Q: The target is a DUF6898 domain-containing protein from Alphaproteobacteria, possibly just one domain of it: MAVSGGYLIEFQRVGSIVRVSAIDPVTNTEVVIQGPATAGQETLSRAAVNKLRFVLARGQQGGPASSPRTR

The starting design is a 90-residue minibinder: MSEELFEELLLKALGEALRENGINEDAQDYAPAVKGFGEVSESSMRPVFTVGVMTILDQIDEDTGLLSSKLIQRILERAWELFMKEVAQQ

This is the structural model for those sequences.
């Protein structure tokens, strides 16, 4: 388990695939990505951080106001 | 290959593969997911591409529920074919 950009990053290898989880400790939001081990840890962690930031930006803005009501 | 060109060609190829499979999601809406990978060498290109495309496809499935594992693999494989076609034309 490692810290990257203020996020908690964990790598878990399953054969030729690496599963990477990234957690924002402020919001307790977790995302998971997967990729080939040959992509390298830097690429894999970058992808996980990218997805986490993508989800945070959408979830934070869309939380209480994103329900089925269209506005 | 430059970071910017890689991202552009990846999103173009993924968009076409999605459309061919009847998925009406715009790959450009997921562009932030593939930013910042740095320069991409020929030897790392396929693994990096796979990570980027799989990240986007997983997110599209979370958003829509439209992608099975079989469909994801089909789209990934097709997107790679289209991407390499574009790379050869550079």
């Amino acid at each position: 388990m490692a810290v990257s950009g203020g996020y908690l990053i964990e790598f878990q290898r399953v054969g030729s695939i690496v599963r990477v989880s990234a957690i924002d400790p402020v919001t307790n939001t977790e995302v998971v990505i997967q990729g080939p081990a040959t992509a390298g840890q830097e690429t894999l962690s970058r992808a996980a951080v990218n997805k986490l930031r993508f989800v945070l930006a959408r979830g934070q803005q869309g939380g209480p106001a994103s329900s089925p009501r269209t506005r | 290959m430059s970071e910017e060109l890689f991202e552009e060609l990846l999103l173009k190829a993924l968009g076409e593969a999605l459309r061919e499979n009847g998925i009406n999601e715009d790959a450009q809406d997921y562009a932030p997911a593939v930013k910042g990978f740095g320069e991409v060498s020929e030897s790392s290109m396929r693994p990096v591409f796979t990570v980027g495309v799989m990240t986007i496809l997983d997110q599209i499935d979370e958003d829509t529920g439209l992608l099975s594992s079989k469909l994801i693999q089909r789209i990934l494989e097709r997107a790679w074919e289209l991407f390499m076609k574009e790379v050869a034309q550079q």

How does it sit?

A: Every structure and binding verdict here comes from computation, not experiment. The binder lies mainly against a helical face of the target. In its second helix, Y30 and P32 rest against target F54, while the backbones of its A33 and K35 hydrogen-bond to target N50. A loop supplies F37. Its third helix runs from target P36, T38 and A39 past T43 to K51, F54 and R58, with binder E62 and D63 forming salt bridges to K51 and R58.

Q: Binder V48, in the third helix, touches target T43. Is the V48M variant predicted to be weaker or stronger?

A: Neither, so the starting sequence remains the working design. Methionine also rests against T43. The longer, still nonpolar side chain seems to fit without finding another partner.

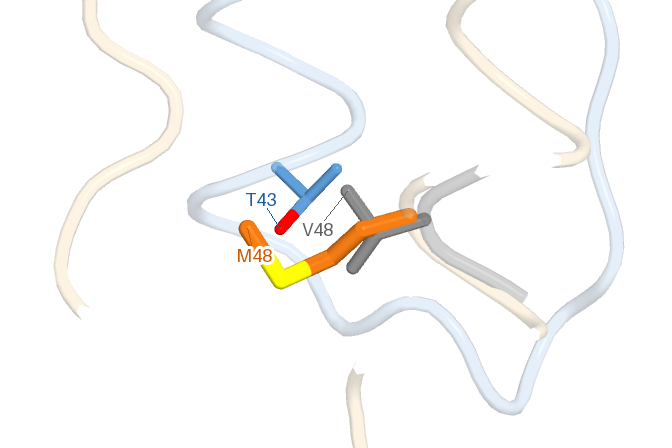
V48M beside target T43, with the old side chain gray, the new one orange and target residues blue. Dashes in these pictures mark polar contacts in a single prediction; the discussion ignores those that don't recur across predictions.

Q: Binder V51, a turn along, also touches target T43. Any predicted binding penalty from V51I?

A: Yes, a large one. Isoleucine meets target G35, P36, A39 and L44 instead of T43. Elsewhere, binder A33 loses its hydrogen bond to N50, F37 leaves R46, and V48 leaves T43. Such widespread change suggests that there is no room for the extra carbon and the binder shifts to accommodate it.

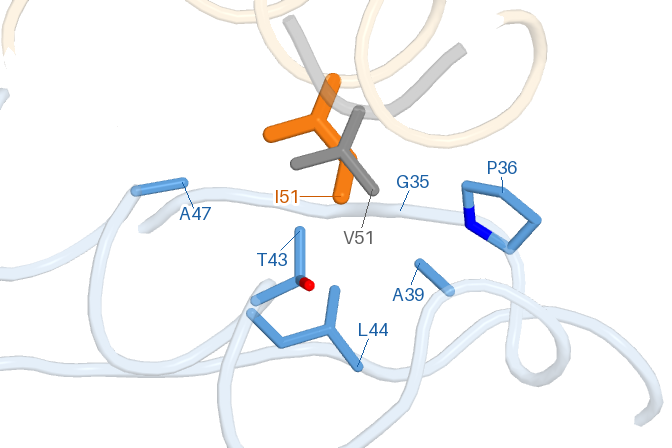
V51I with target G35, P36, A39, T43, L44 and A47.

Q: Binder D63, in the third helix, forms a salt bridge with target R58. With D63Q, is the binder expected to hold on any differently?

A: Yes, its predicted hold weakens. Neutral glutamine only grazes R58. Binder D58 gains a salt bridge to target K51, while binder T55 loses contact with that lysine. The new charge pair apparently does not make up for what is lost.

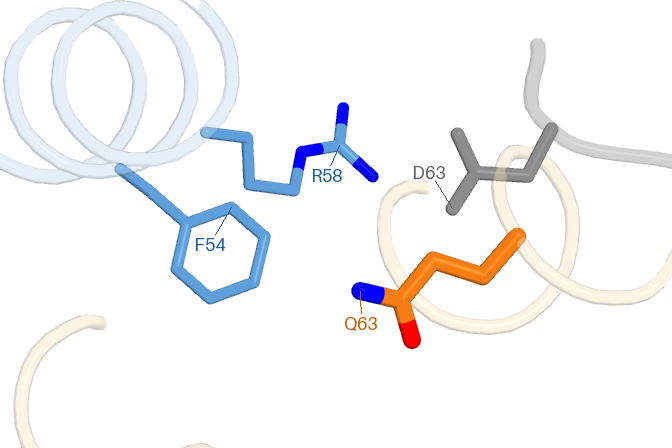
D63Q with target F54 and R58.

Q: Binder P47, early in the third helix, lies against target T38 and A39. Up, down or flat: where does P47N send predicted binding?

A: Down. Asparagine keeps those contacts and adds hydrogen bonds to T38, including its backbone, so the contacts alone do not explain the drop. Proline's rigidity may help shape the start of the helix, and new hydrogen bonds must also repay the cost of displacing water.

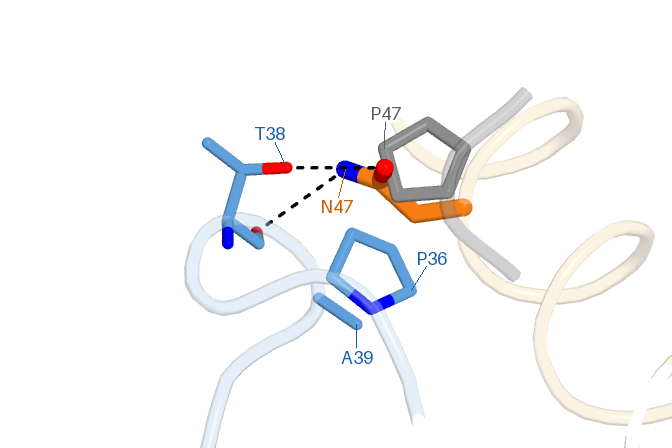
P47N with target P36, T38 and A39.

Q: Binder T50, in the same helix, touches target P36. How would you characterise the modelled effect of T50L?

A: Neutral: binding is essentially unaltered. Leucine leans on the same proline and reaches nothing else. Neither threonine's hydroxyl nor leucine's greater bulk seems to matter much here.

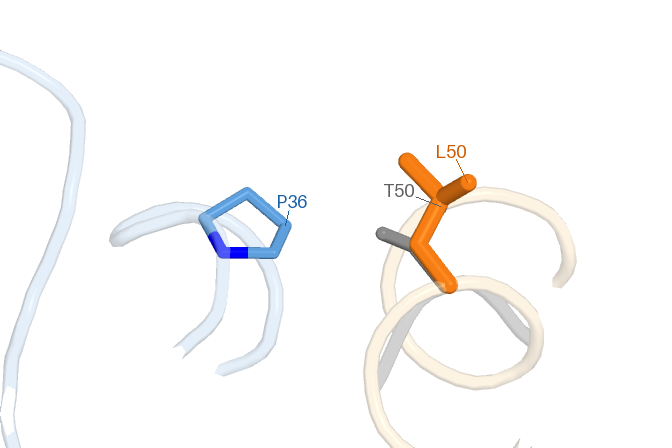
T50L beside target P36.

Q: Binder K35, in the loop, hydrogen-bonds through its backbone to target N50. What is the net predicted effect of K35R?

A: No net effect. Arginine keeps both the positive charge and the backbone bond, so the target probably sees little difference. The working design is still the starting sequence.

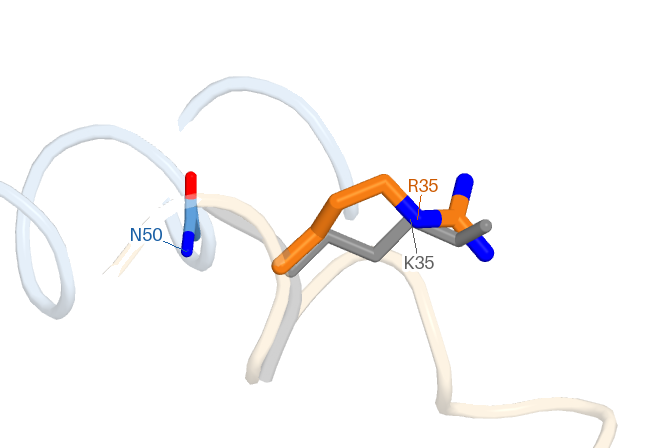
K35R beside target N50.

Q: Binder F37, also in the loop, sits against target T43, R46 and A47. Weaker or stronger with F37L, in the prediction?

A: Stronger, and F37L enters the working design. Leucine keeps R46 and A47 but gives up T43. A shorter contact list does not itself explain a gain; perhaps the smaller, more flexible side chain settles against the alanine and the arginine's carbon stem more comfortably than a rigid ring.

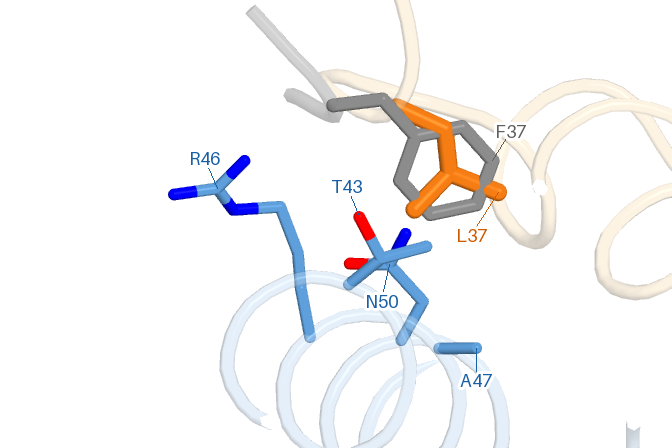
F37L with target T43, R46, A47 and N50.

Q: With L37 in place, binder K35 still bonds to target N50 through its backbone. Does K35R carry a predicted penalty now?

A: None, and no bonus either. The bond persists, and the nearby leucine seems to create no new opportunity for arginine. K35 stays.

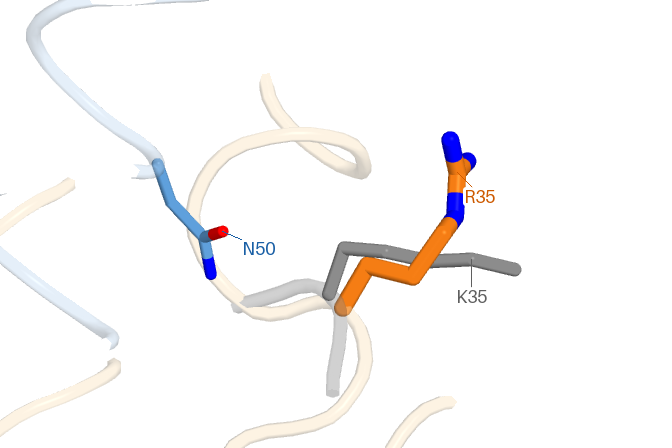
K35R on the L37 background, beside target N50.

Q: K35Q removes the charge from that same N50-bonded position. Does the modelled grip change?

A: Not really; it is about the same as before. Glutamine makes the same backbone bond, which suggests that the positive charge contributes little.

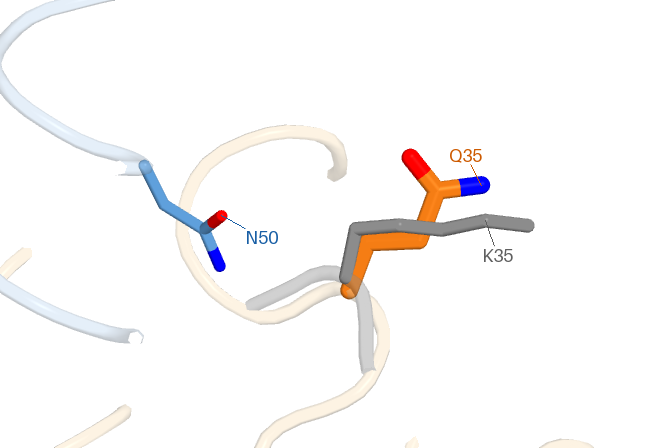
K35Q beside target N50.

Q: Binder T55, midway along the third helix, touches target K51. Is predicted binding up, down or flat with T55L?

A: Down, so threonine stays. Leucine keeps K51 and also reaches target I33 and A47. Those additions look attractive and leave the loss unexplained. The larger side chain may crowd the interface, or threonine's hydroxyl may suit the lysine's surroundings better.

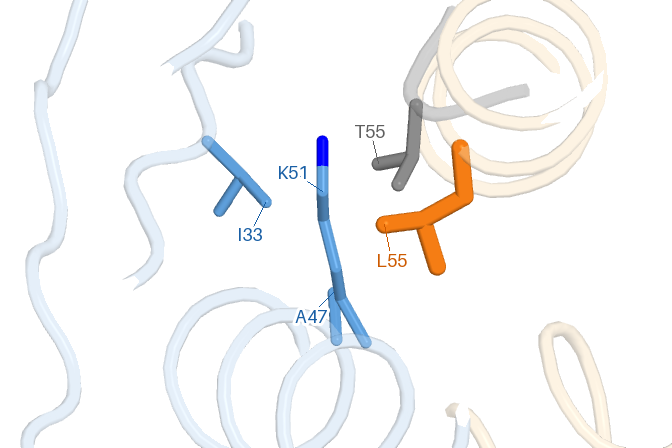
T55L with target I33, A47 and K51.

Q: Binder D58, a turn further on, only brushes target K51. What is the computed effect of D58N?

A: Neutral: binding hardly changes, and the mutation is not kept. Asparagine has no lasting contact with the target. The aspartate was probably too loosely engaged for its charge to count, unlike binder D63 in its salt bridge.

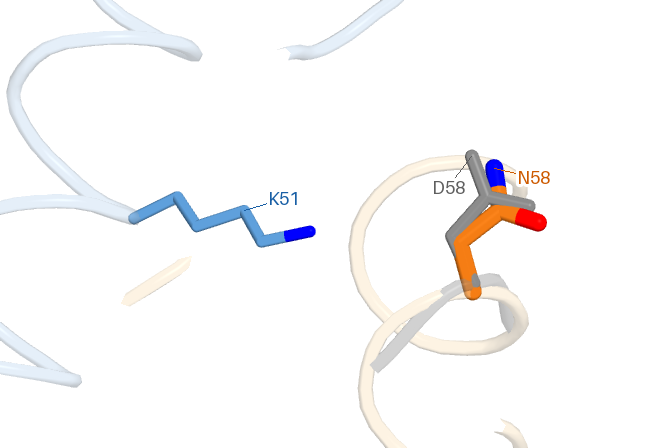
D58N near target K51.

Q: Back at binder K35 and its backbone bond to target N50, what is the net result expected from K35H?

A: No net gain or loss. Histidine preserves the bond despite its very different shape, again suggesting that the main chain does the work here.

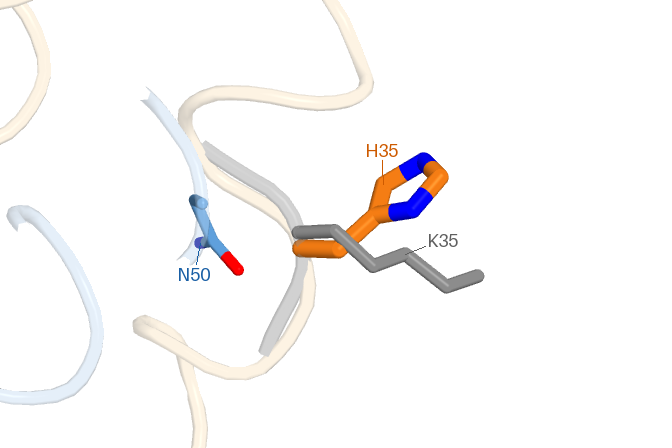
K35H beside target N50.

Q: Binder V48 still touches target T43. Does V48K come out weaker or stronger in the model?

A: Weaker, so valine stays. Lysine still lies against T43, so a lost partner is not the cause. Since the similarly long methionine was tolerated in the starting design, charge is the likelier problem: lysine gains no salt bridge, and this target face already carries several basic residues.

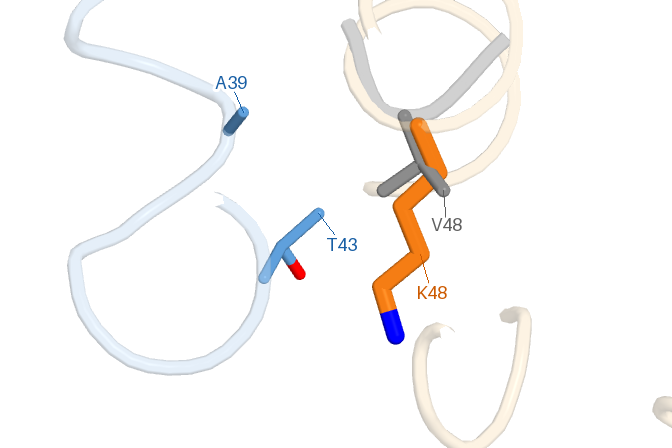
V48K with target A39 and T43.

Q: Binder V34, at the end of the second helix, makes only glancing contact with target N50. Any computed penalty from V34S?

A: Yes, a large one. Serine grazes N50 just as valine did, so target contacts offer no explanation. Valine may support the binder's own hydrophobic packing, positioning its neighbours A33 and K35 for their backbone bonds. A small polar side chain would do that poorly.

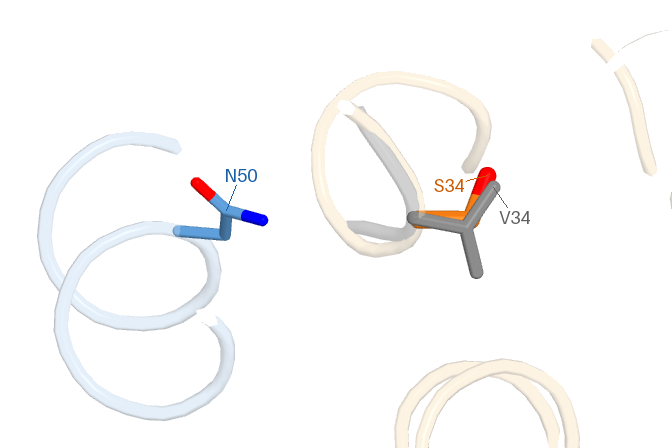
V34S near target N50.

Q: Next door, binder A33 hydrogen-bonds through its backbone to target N50. Would A33L be predicted to change the binder's hold?

A: Yes, it is predicted to hold on better, and A33L joins F37L in the working design. Leucine keeps the backbone bond and now nestles against target K51 and F54, although binder T55 loses its contact with K51. The gain probably comes from covering the lysine's carbon chain and the aromatic ring, nonpolar surface that alanine is too short to reach.

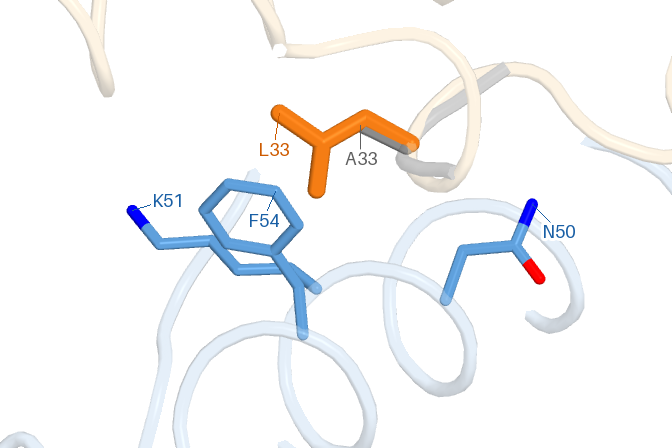
A33L with target N50, K51 and F54.

Q: With both leucines present, binder K35 retains its backbone bond to target N50. Up, down or flat for predicted binding with K35R?

A: Flat, and lysine stays. Arginine again makes the same bond, as expected of an interaction that does not use the side chain.

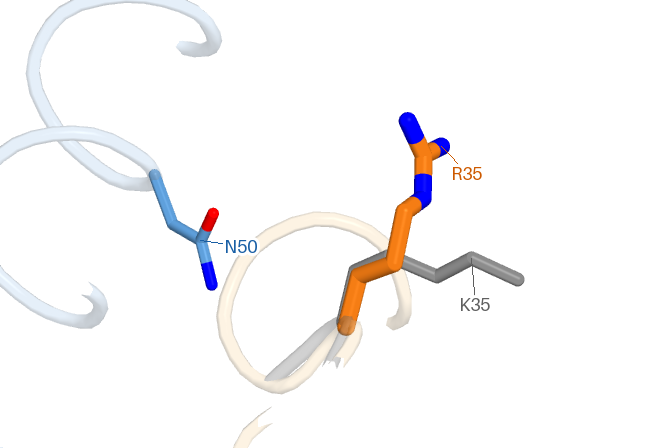
K35R on the L33/L37 background, beside target N50.

Q: Binder E42, in the loop before the third helix, has no persistent contact with the target. What effect is predicted for E42T?

A: A neutral one, so glutamate stays. Threonine finds no stable partner either. The position probably faces solvent, where shortening the side chain and removing its charge matter little.

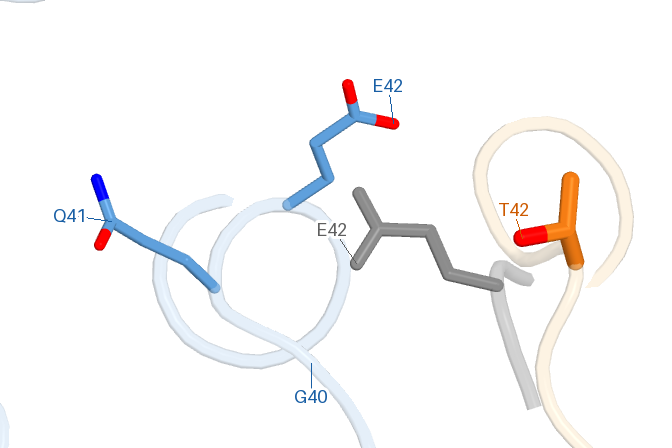
Binder E42T with target G40, Q41 and E42.

Q: E42K reverses the charge at that unengaged binder position. What is the net effect on modelled binding?

A: No net effect, and it is not kept. Lysine also stays clear of the target. With negative, neutral and positive side chains faring alike, the position appears to lie outside the interface.

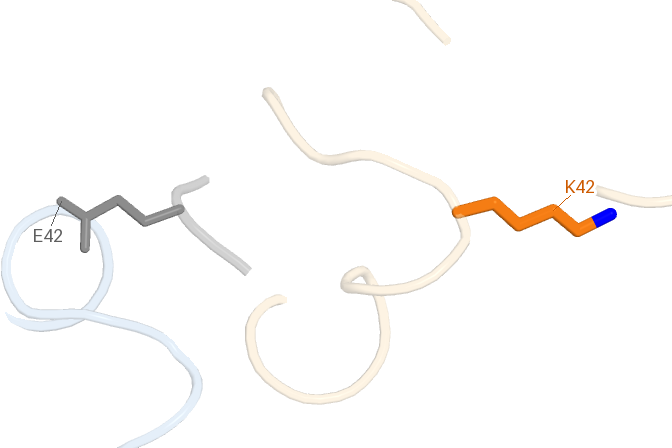
Binder E42K, with the old binder laid onto the new pose and no target residue close enough to be drawn.

Q: Which design comes out best overall?

A: The A33L/F37L variant, which has a confidently modelled interface and is predicted to bind far better than the start. Its sequence is: MSEELFEELLLKALGEALRENGINEDAQDYAPLVKGLGEVSESSMRPVFTVGVMTILDQIDEDTGLLSSKLIQRILERAWELFMKEVAQQ

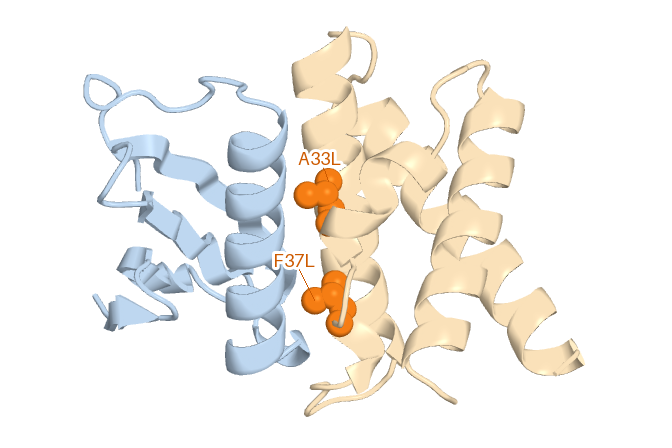
The whole final complex, with the target pale blue, the binder pale orange and the side chains changed from the start as orange spheres.

Q: What does this target want from a binder?

A: The predictions favour well-fitted nonpolar side chains on either side of the backbone hydrogen bonds to target N50. Leucine at binder position 33 covers target K51 and F54, and leucine at 37 suits R46 and A47 better than phenylalanine. Between them, valine is strongly preferred to serine at 34, while 35 accepts lysine, arginine, glutamine or histidine. Binder Y30, P32 and Q59 also surround target F54, though they were not varied.

Along the third helix, the predictions favour proline at 47 against target T38 and A39, a nonpolar residue at 48 and valine at 51 against T43, and an acid at 63 opposite R58. Binder E62 pairs with target K51, but its contribution is untested. Positions 50 and 58, like 42 in the loop, tolerate the mutations tried.

The changes to avoid are extra bulk at 51 or 55, positive charge at 48, a small polar residue at 34, and loss of the proline at 47 or the charge at 63. Additional contacts alone do not ensure better predicted binding; this surface appears to reward a side chain that fits the available space without disturbing the backbone bonds to N50.